User: What surface does this antibody Fv cover on its target, a bacterial thioredoxin-like fold domain-containing protein?

Target: MEIKVLGTGCPKCKALEKITREVVEESNLNATISKVEDIVEIMKFNVMTTPALVVDGKVVLKGRVPSNDELKEILTKKVFML

Starting Fv: VH: EVQLQESGPSLVKPSQTLSLTCSVTGDSITRDNYSWIRKFPGNKLEYMGYIEADGNAYYHPSLKSRISITRDTSKNQHYLQLSSVTTEDTATYYCANEGLQYWGEGTLVTVSA VL: DIVLTQSPATLSVTPGDSVSLSCRASQSVSGYLHWYQQKSHESPRLLIKYAIALDSGIPSRFSGSGSGTDFTLSINSVETEDFGMYFCQQNYSDLYTFGGGTKLEIK

Co-folded model of the target and the binder:
Amino acid sequence: MEIKVLGTGCPKCKALEKITREVVEESNLNATISKVEDIVEIMKFNVMTTPALVVDGKVVLKGRVPSNDELKEILTKKVFML
Amino acid sequence: EVQLQESGPSLVKPSQTLSLTCSVTGDSITRDNYSWIRKFPGNKLEYMGYIEADGNAYYHPSLKSRISITRDTSKNQHYLQLSSVTTEDTATYYCANEGLQYWGEGTLVTVSA
Amino acid sequence: DIVLTQSPATLSVTPGDSVSLSCRASQSVSGYLHWYQQKSHESPRLLIKYAIALDSGIPSRFSGSGSGTDFTLSINSVETEDFGMYFCQQNYSDLYTFGGGTKLEIK
Repeated sequence: MEIKVLGTGCPKCKALEKITREVVEESNLNATISKVEDIVEIMKFNVMTTPALVVDGKVVLKGRVPSNDELKEILTKKVFML
Repeated sequence: EVQLQESGPSLVKPSQTLSLTCSVTGDSITRDNYSWIRKFPGNKLEYMGYIEADGNAYYHPSLKSRISITRDTSKNQHYLQLSSVTTEDTATYYCANEGLQYWGEGTLVTVSA
Repeated sequence: DIVLTQSPATLSVTPGDSVSLSCRASQSVSGYLHWYQQKSHESPRLLIKYAIALDSGIPSRFSGSGSGTDFTLSINSVETEDFGMYFCQQNYSDLYTFGGGTKLEIK
């Protein structure tokens, strides 16, 4: 599982990165987490709101910071949505 | 792809509540955040507020006492309500996604006696 | 609130001219500045994302530059379909704001 946190260091962007790392650790997910801060790279995902969360190349969340429980559901439920 | 369409009355009397509907097709409204914007006579644009994919709404401070943005996920619609309108609320009202990438056609609402 | 000041308010040109439109922010918006075109009786259309990137389907005669507080939209060789209103918009802060617009009109 490859997770990218898009954003350029705004308070919400930092909060999303932090909670994403916490949820991955707490849930023992086999995931690689990276930040994408370069606007040129962010544009490749065609999102106009940050922060955004990209999981295996798919935008799953944008423009907000979820609760811990919601993020757990998003990261695990994506399997059920396939 | 994603298409938005505003609907509602084009004429509202002062002191009444302006109520508009944004109908979204081509995607679920639970996958994005959605906004209301208005353009006044004289071409000034005002971002009114937005509703997040989880249903929480956020408003421009100058409108906070009079505005409500809600949704019905089963109908795939957002709603704007603006209470206690005056002639200064005469504008073309647009819905859009929060990123302002997709806009509805807009609907002119005139507030007049 | 972050105030966006666009200048000039009106720009009268002949087709084929090249023009630049200015947008200045009251505080830094980093690269979170976007440009919109609005022709008469139409909805706003996204032109440029993140100050510099053309949206899909936008002609290459449009370009954007700047970061922080000072931004420019340039049109190389204006065409007749380019006349209309141009707005900048920031979403750096939670309260999104628009510039007052520049009207591009035929001379």

Advisor: It covers a hydrophobic patch, formed by target I39 and M43 on a helix and M48 in a loop, and a basic stretch containing K62 and R64. Light-chain Y50 lies across the patch, while heavy-chain D32 and D54 form salt bridges with K62 and R64, respectively.

All structures and binding effects here are computed, not measured. Numbering is sequential along each chain, and residues without a chain label belong to the target.

User: What does heavy-chain E98R with light-chain I52K/D94S do?

Advisor: This mutant ranks worse than the starting design, which stays the incumbent. Originally, heavy-chain E98 rests against T49, light-chain D94 grazes K12, and light-chain I52 has no lasting contact. The mutant cannot be placed reliably, so its contacts are unknown. Each mutation makes the antibody more positive, which may suit this basic site poorly.

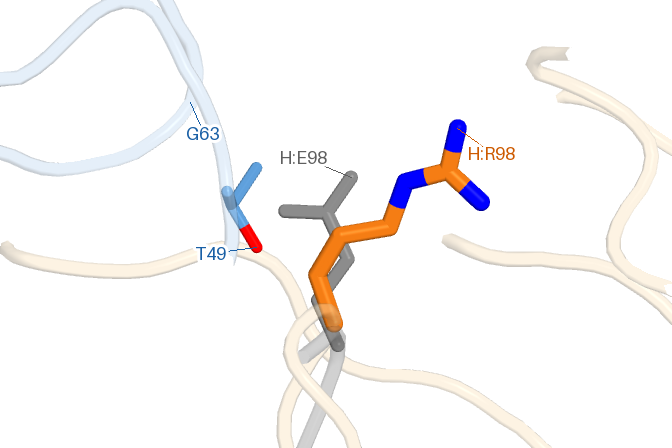
Heavy-chain E98R is shown near target T49 and G63, with the old side chain gray, the new one orange and the target residues blue. In every panel, a dashed line is a polar contact in that particular model; the description keeps to bonds found in a majority of the models.

User: How about heavy-chain R31I with light-chain Y32S?

Advisor: Predicted affinity is higher, and both mutations carry forward. Heavy-chain R31 only brushes K62, whereas the isoleucine lies against V60 and forms a backbone-to-backbone hydrogen bond with K62. A branched hydrophobic residue plausibly suits this strand. Light-chain S32 gives up the tyrosine's hydrogen bond to T8 and its packing with T8 and T50.

Elsewhere, heavy-chain Q101 and Y102 gain hydrogen bonds to N46, and the heavy-chain T30 backbone gains one to R64. The heavy-chain D54 salt bridge goes, as do the light-chain L46 contact with M48 and the light-chain Y50 bond to the V47 backbone. Neither mutation can be credited separately.

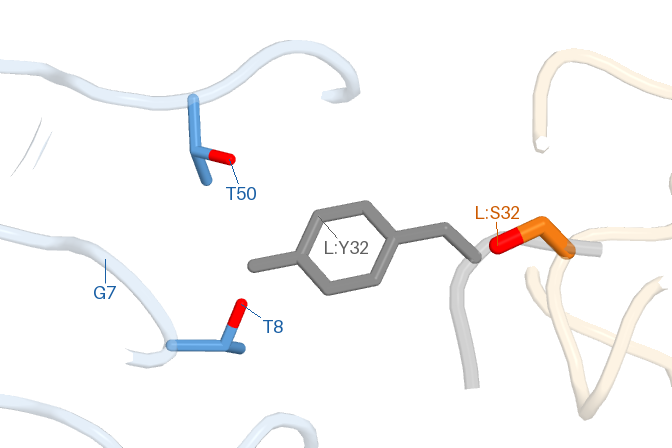
Light-chain Y32S is shown with target G7, T8 and T50.

User: And heavy-chain E98Q?

Advisor: It is predicted to strengthen binding and joins the incumbent. Glutamine sits against T49 as glutamate does, and heavy-chain N33 gains a hydrogen bond to the K62 backbone. A neutral amide is probably easier to bury here than a carboxylate with no salt bridge to the target.

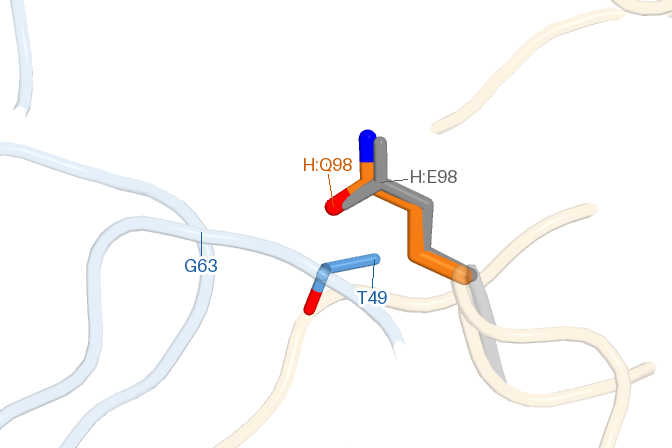
Heavy-chain E98Q is shown beside target T49 and G63.

User: What happens with heavy-chain D32E/A53E/G99Q?

Advisor: The mutant ranks far worse. In the incumbent, heavy-chain D32 pairs with K62, heavy-chain A53 leans on R64, and heavy-chain G99 skims M48 and T49. No dependable arrangement emerges for the mutant. All three residues grow, so crowding is possible, but that is a guess.

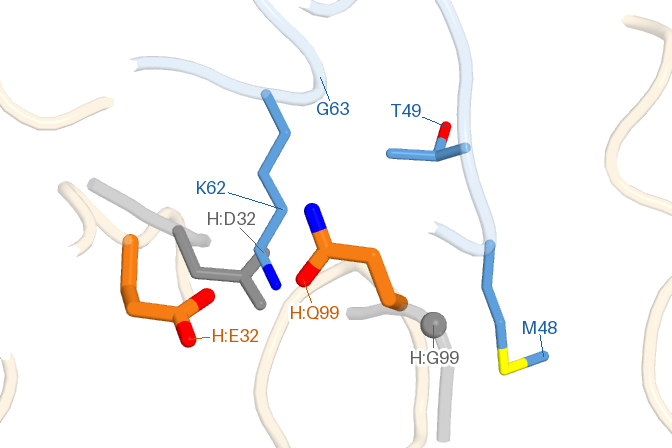
Heavy-chain G99Q and D32E are shown with target M48, T49, K62 and G63.

User: What about heavy-chain D54N with light-chain Y50H?

Advisor: The modelled interaction gets weaker. Light-chain Y50 covers I39, M43 and M48 and hydrogen-bonds to the M48 backbone, while histidine keeps only I39 and M43. The smaller ring may be unable to span the patch. Heavy-chain position 54 stays at the fringe of R64 and E70, though its mutation could also matter. Light-chain L46 regains M48, but heavy-chain I31 loses its backbone bond to K62 and heavy-chain A53 leaves R64.

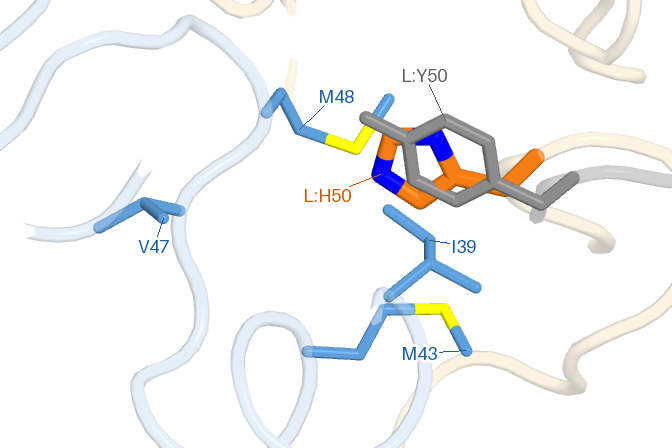
Light-chain Y50H is shown with target I39, M43, V47 and M48.

User: How does heavy-chain D32P/E52F fare?

Advisor: It is predicted to destabilize the complex greatly. Heavy-chain D32 and E52 form salt bridges with K62 and K12, respectively, and both bridges vanish. Proline contacts K62 and L82, and phenylalanine keeps the contact with R64.

The antibody also shifts. Heavy-chain Q98 engages G63, but heavy-chain D54 approaches the like-charged E70, and heavy-chain I31 and Q101 lose hydrogen bonds to the target backbone. Nonpolar contact seems a poor substitute for the charge pairs.

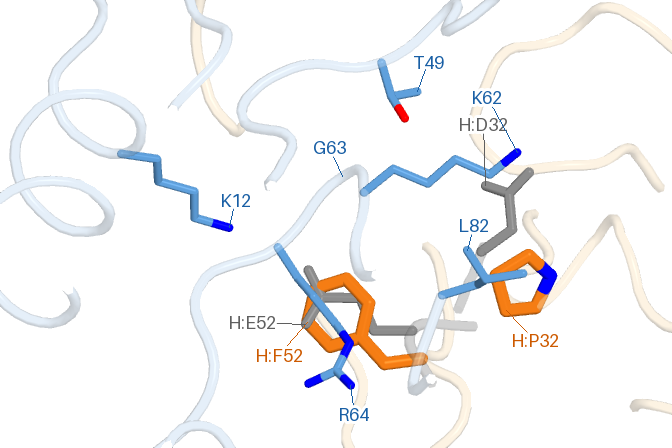
Heavy-chain E52F and D32P are shown with target K12, T49, K62, G63, R64 and L82.

User: And heavy-chain Y58E with light-chain Y92K/Y96H?

Advisor: This mutant ranks better and becomes the incumbent. Of the old tyrosines, only light-chain Y96 even grazes the target, at T49, and none of the replacements makes a lasting contact. Elsewhere, the heavy-chain G99 backbone gains a hydrogen bond to T49, and light-chain D94 forms a salt bridge with K12. Heavy-chain N33 and light-chain Y50 lose their bonds to the K62 and M48 backbones, respectively. The benefit looks indirect and cannot be assigned to one mutation.

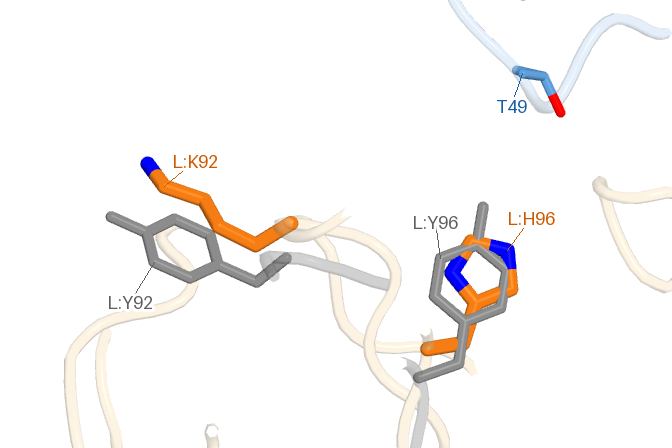
Light-chain Y96H and Y92K are shown with target T49.

User: What comes of heavy-chain N33D/Y102D?

Advisor: Predicted affinity is much lower. In the incumbent, heavy-chain N33 hydrogen-bonds to the G63 backbone and heavy-chain Y102 to N46. The aspartates may disrupt these bonds, but the mutant's placement is too uncertain to tell.

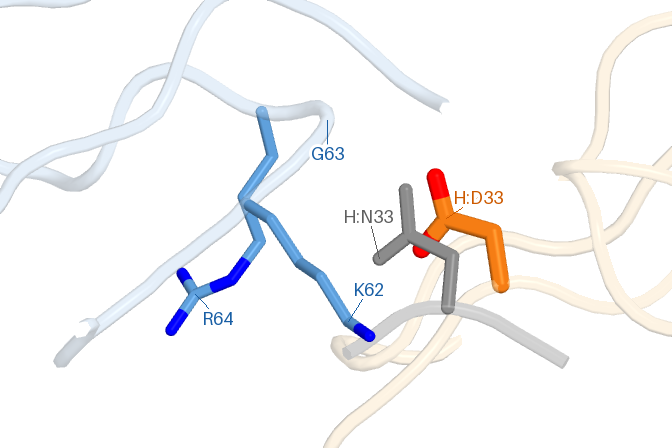
Heavy-chain N33D is shown near target K62, G63 and R64.

User: What about heavy-chain N33L/A53D/Q98S?

Advisor: The modelled interaction gets much weaker. Heavy-chain L33 touches R64 but lacks the asparagine's bond to G63. Heavy-chain D53 adds a salt bridge to the alanine's contact with R64, yet sits near the acidic E70. Heavy-chain S98 hydrogen-bonds to T49, which the incumbent's glutamine only skims. Heavy-chain Y50 gains a bond to K12, while heavy-chain E52 leaves R64 and light-chain K49 leaves M43. The lost backbone bond and the charge repulsion may outweigh the gains.

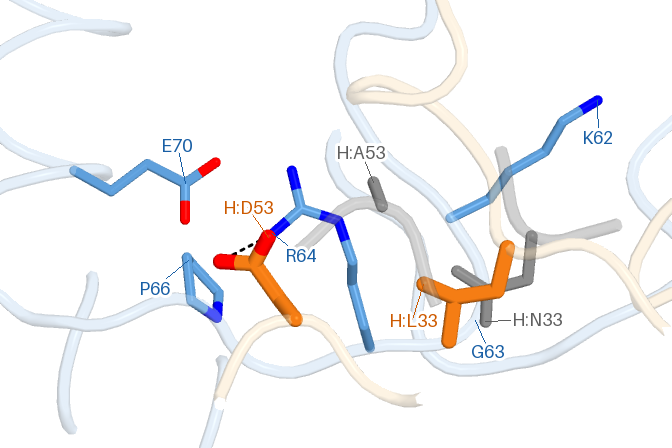
Heavy-chain N33L and A53D are shown with target K62, G63, R64, P66 and E70.

User: And light-chain I52L/S93T?

Advisor: Predicted affinity is about the same, so the incumbent stays. Neither position holds a contact with the target before or after these conservative mutations.

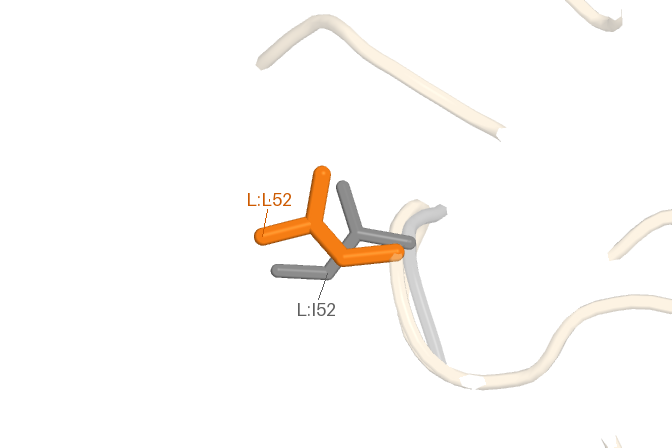
Light-chain I52L is shown, with no target residue close enough to draw.

User: What does heavy-chain A53E do alone?

Advisor: It is predicted to weaken binding sharply. Alanine's packing against R64 gives way to a salt bridge, and heavy-chain D54 also pairs with R64. However, heavy-chain I31 loses its backbone bond to K62, heavy-chain D32 loses its packing there, and heavy-chain N33 switches from the G63 backbone to that of K62. The new charge pairs seem to come at the cost of the neighboring loop's fit.

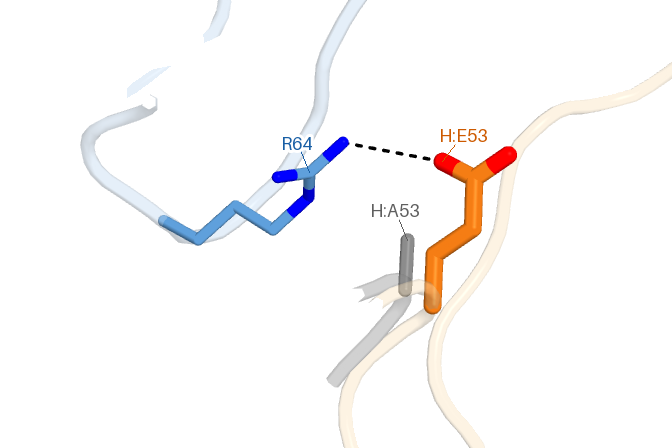
Heavy-chain A53E is shown beside target R64.

User: And heavy-chain N33D alone?

Advisor: It ranks far worse, even without heavy-chain Y102D. The mutant has no trustworthy placement, so the reason is an inference: asparagine can donate a hydrogen bond to the G63 backbone, whereas charged aspartate, like the leucine earlier, has no side-chain donor.

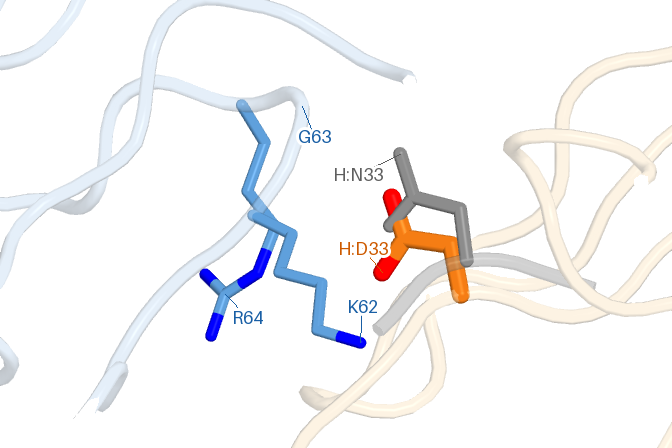
Heavy-chain N33D is shown with target K62, G63 and R64.

User: How about heavy-chain T30S/D32E with light-chain D94E?

Advisor: This combination is predicted to destabilize the complex substantially. Each replacement keeps its predecessor's interaction: the backbone bond to R64, the salt bridge with K62 and the salt bridge with K12, respectively. The losses lie elsewhere, as heavy-chain E52 leaves R64 and heavy-chain G99 and Y102 lose their bonds to T49 and N46. The longer acids may keep their partners by displacing the surrounding interface.

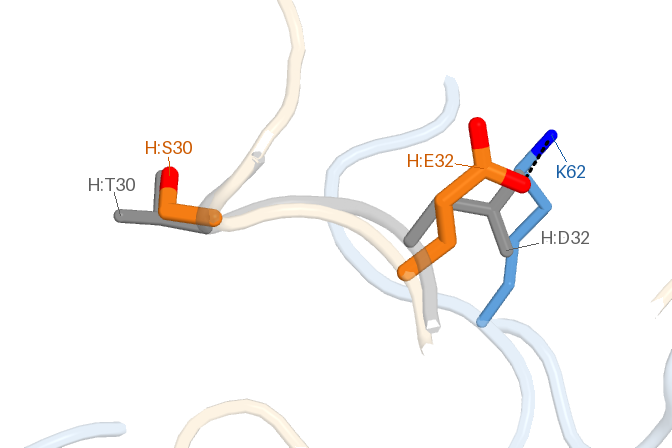
Heavy-chain D32E and T30S are shown with target K62.

User: What about light-chain I52L by itself?

Advisor: The ranking is essentially unchanged, and the mutation is not kept. Neither isoleucine nor leucine steadily engages the target.

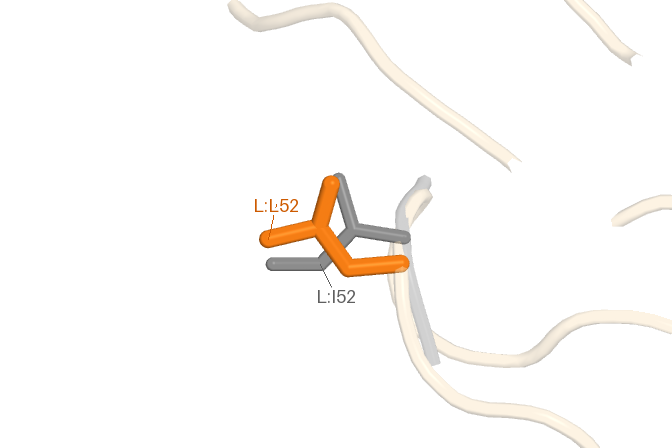
Light-chain I52L is shown without target residues, as none lies near enough.

User: And heavy-chain D32E by itself?

Advisor: Predicted affinity is lower. Glutamate keeps aspartate's packing and salt bridge with K62, yet the same heavy-chain E52, G99 and Y102 contacts disappear. An extra methylene appears enough to disturb them. The larger drop alongside heavy-chain T30S and light-chain D94E suggests that one or both add a cost that the contacts do not explain.

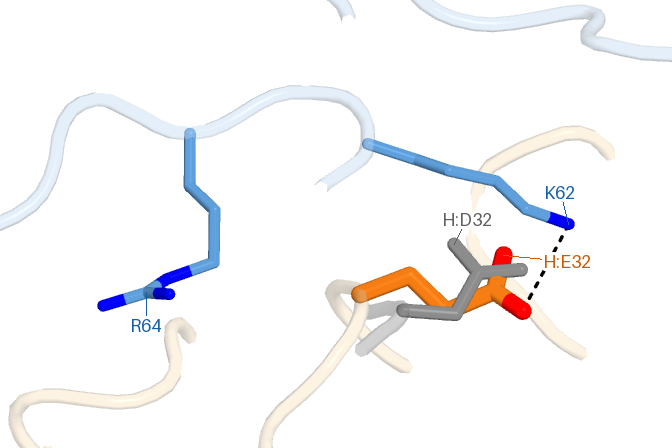
Heavy-chain D32E is shown beside target K62 and R64.

User: Which design is best overall?

Advisor: The incumbent carrying heavy-chain R31I/Y58E/E98Q and light-chain Y32S/Y92K/Y96H. It ranks far better than the start, and its interface is predicted with confidence.

Final Fv: VH: EVQLQESGPSLVKPSQTLSLTCSVTGDSITIDNYSWIRKFPGNKLEYMGYIEADGNAEYHPSLKSRISITRDTSKNQHYLQLSSVTTEDTATYYCANQGLQYWGEGTLVTVSA VL: DIVLTQSPATLSVTPGDSVSLSCRASQSVSGSLHWYQQKSHESPRLLIKYAIALDSGIPSRFSGSGSGTDFTLSINSVETEDFGMYFCQQNKSDLHTFGGGTKLEIK

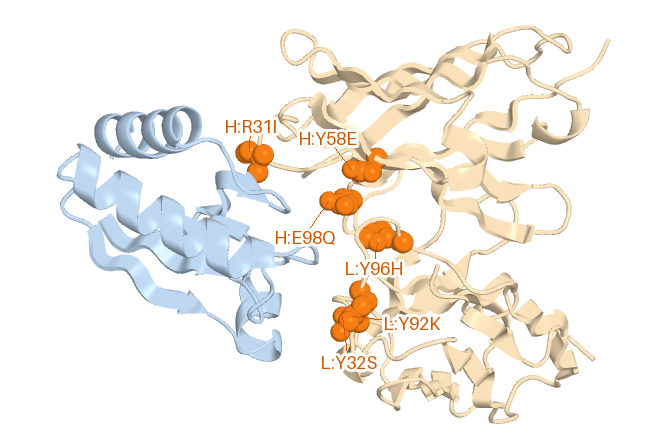
The whole final complex is shown with the target pale blue, the antibody pale orange and the side chains that differ from the start as orange spheres.

User: What does this target want from a binder?

Advisor: The predictions favor a close fit along target V60 to R64: hydrophobic isoleucine at heavy-chain 31, short acidic aspartate at heavy-chain 32, hydrogen-bond-donating asparagine at heavy-chain 33 and small alanine at heavy-chain 53. Near T49, they prefer neutral glutamine to glutamate at heavy-chain 98.

The favored design also spreads light-chain Y50 across I39, M43 and M48, pairs heavy-chain E52 and light-chain D94 with K12, and hydrogen-bonds to N46 through heavy-chain Q101 and Y102, though no single mutation tests these positions.

The predictions argue against lengthening heavy-chain D32 or placing an acid at heavy-chain 33 or 53. Although this stretch of the target is basic, they favor preserving the hydrogen bonds to its backbone over adding salt bridges.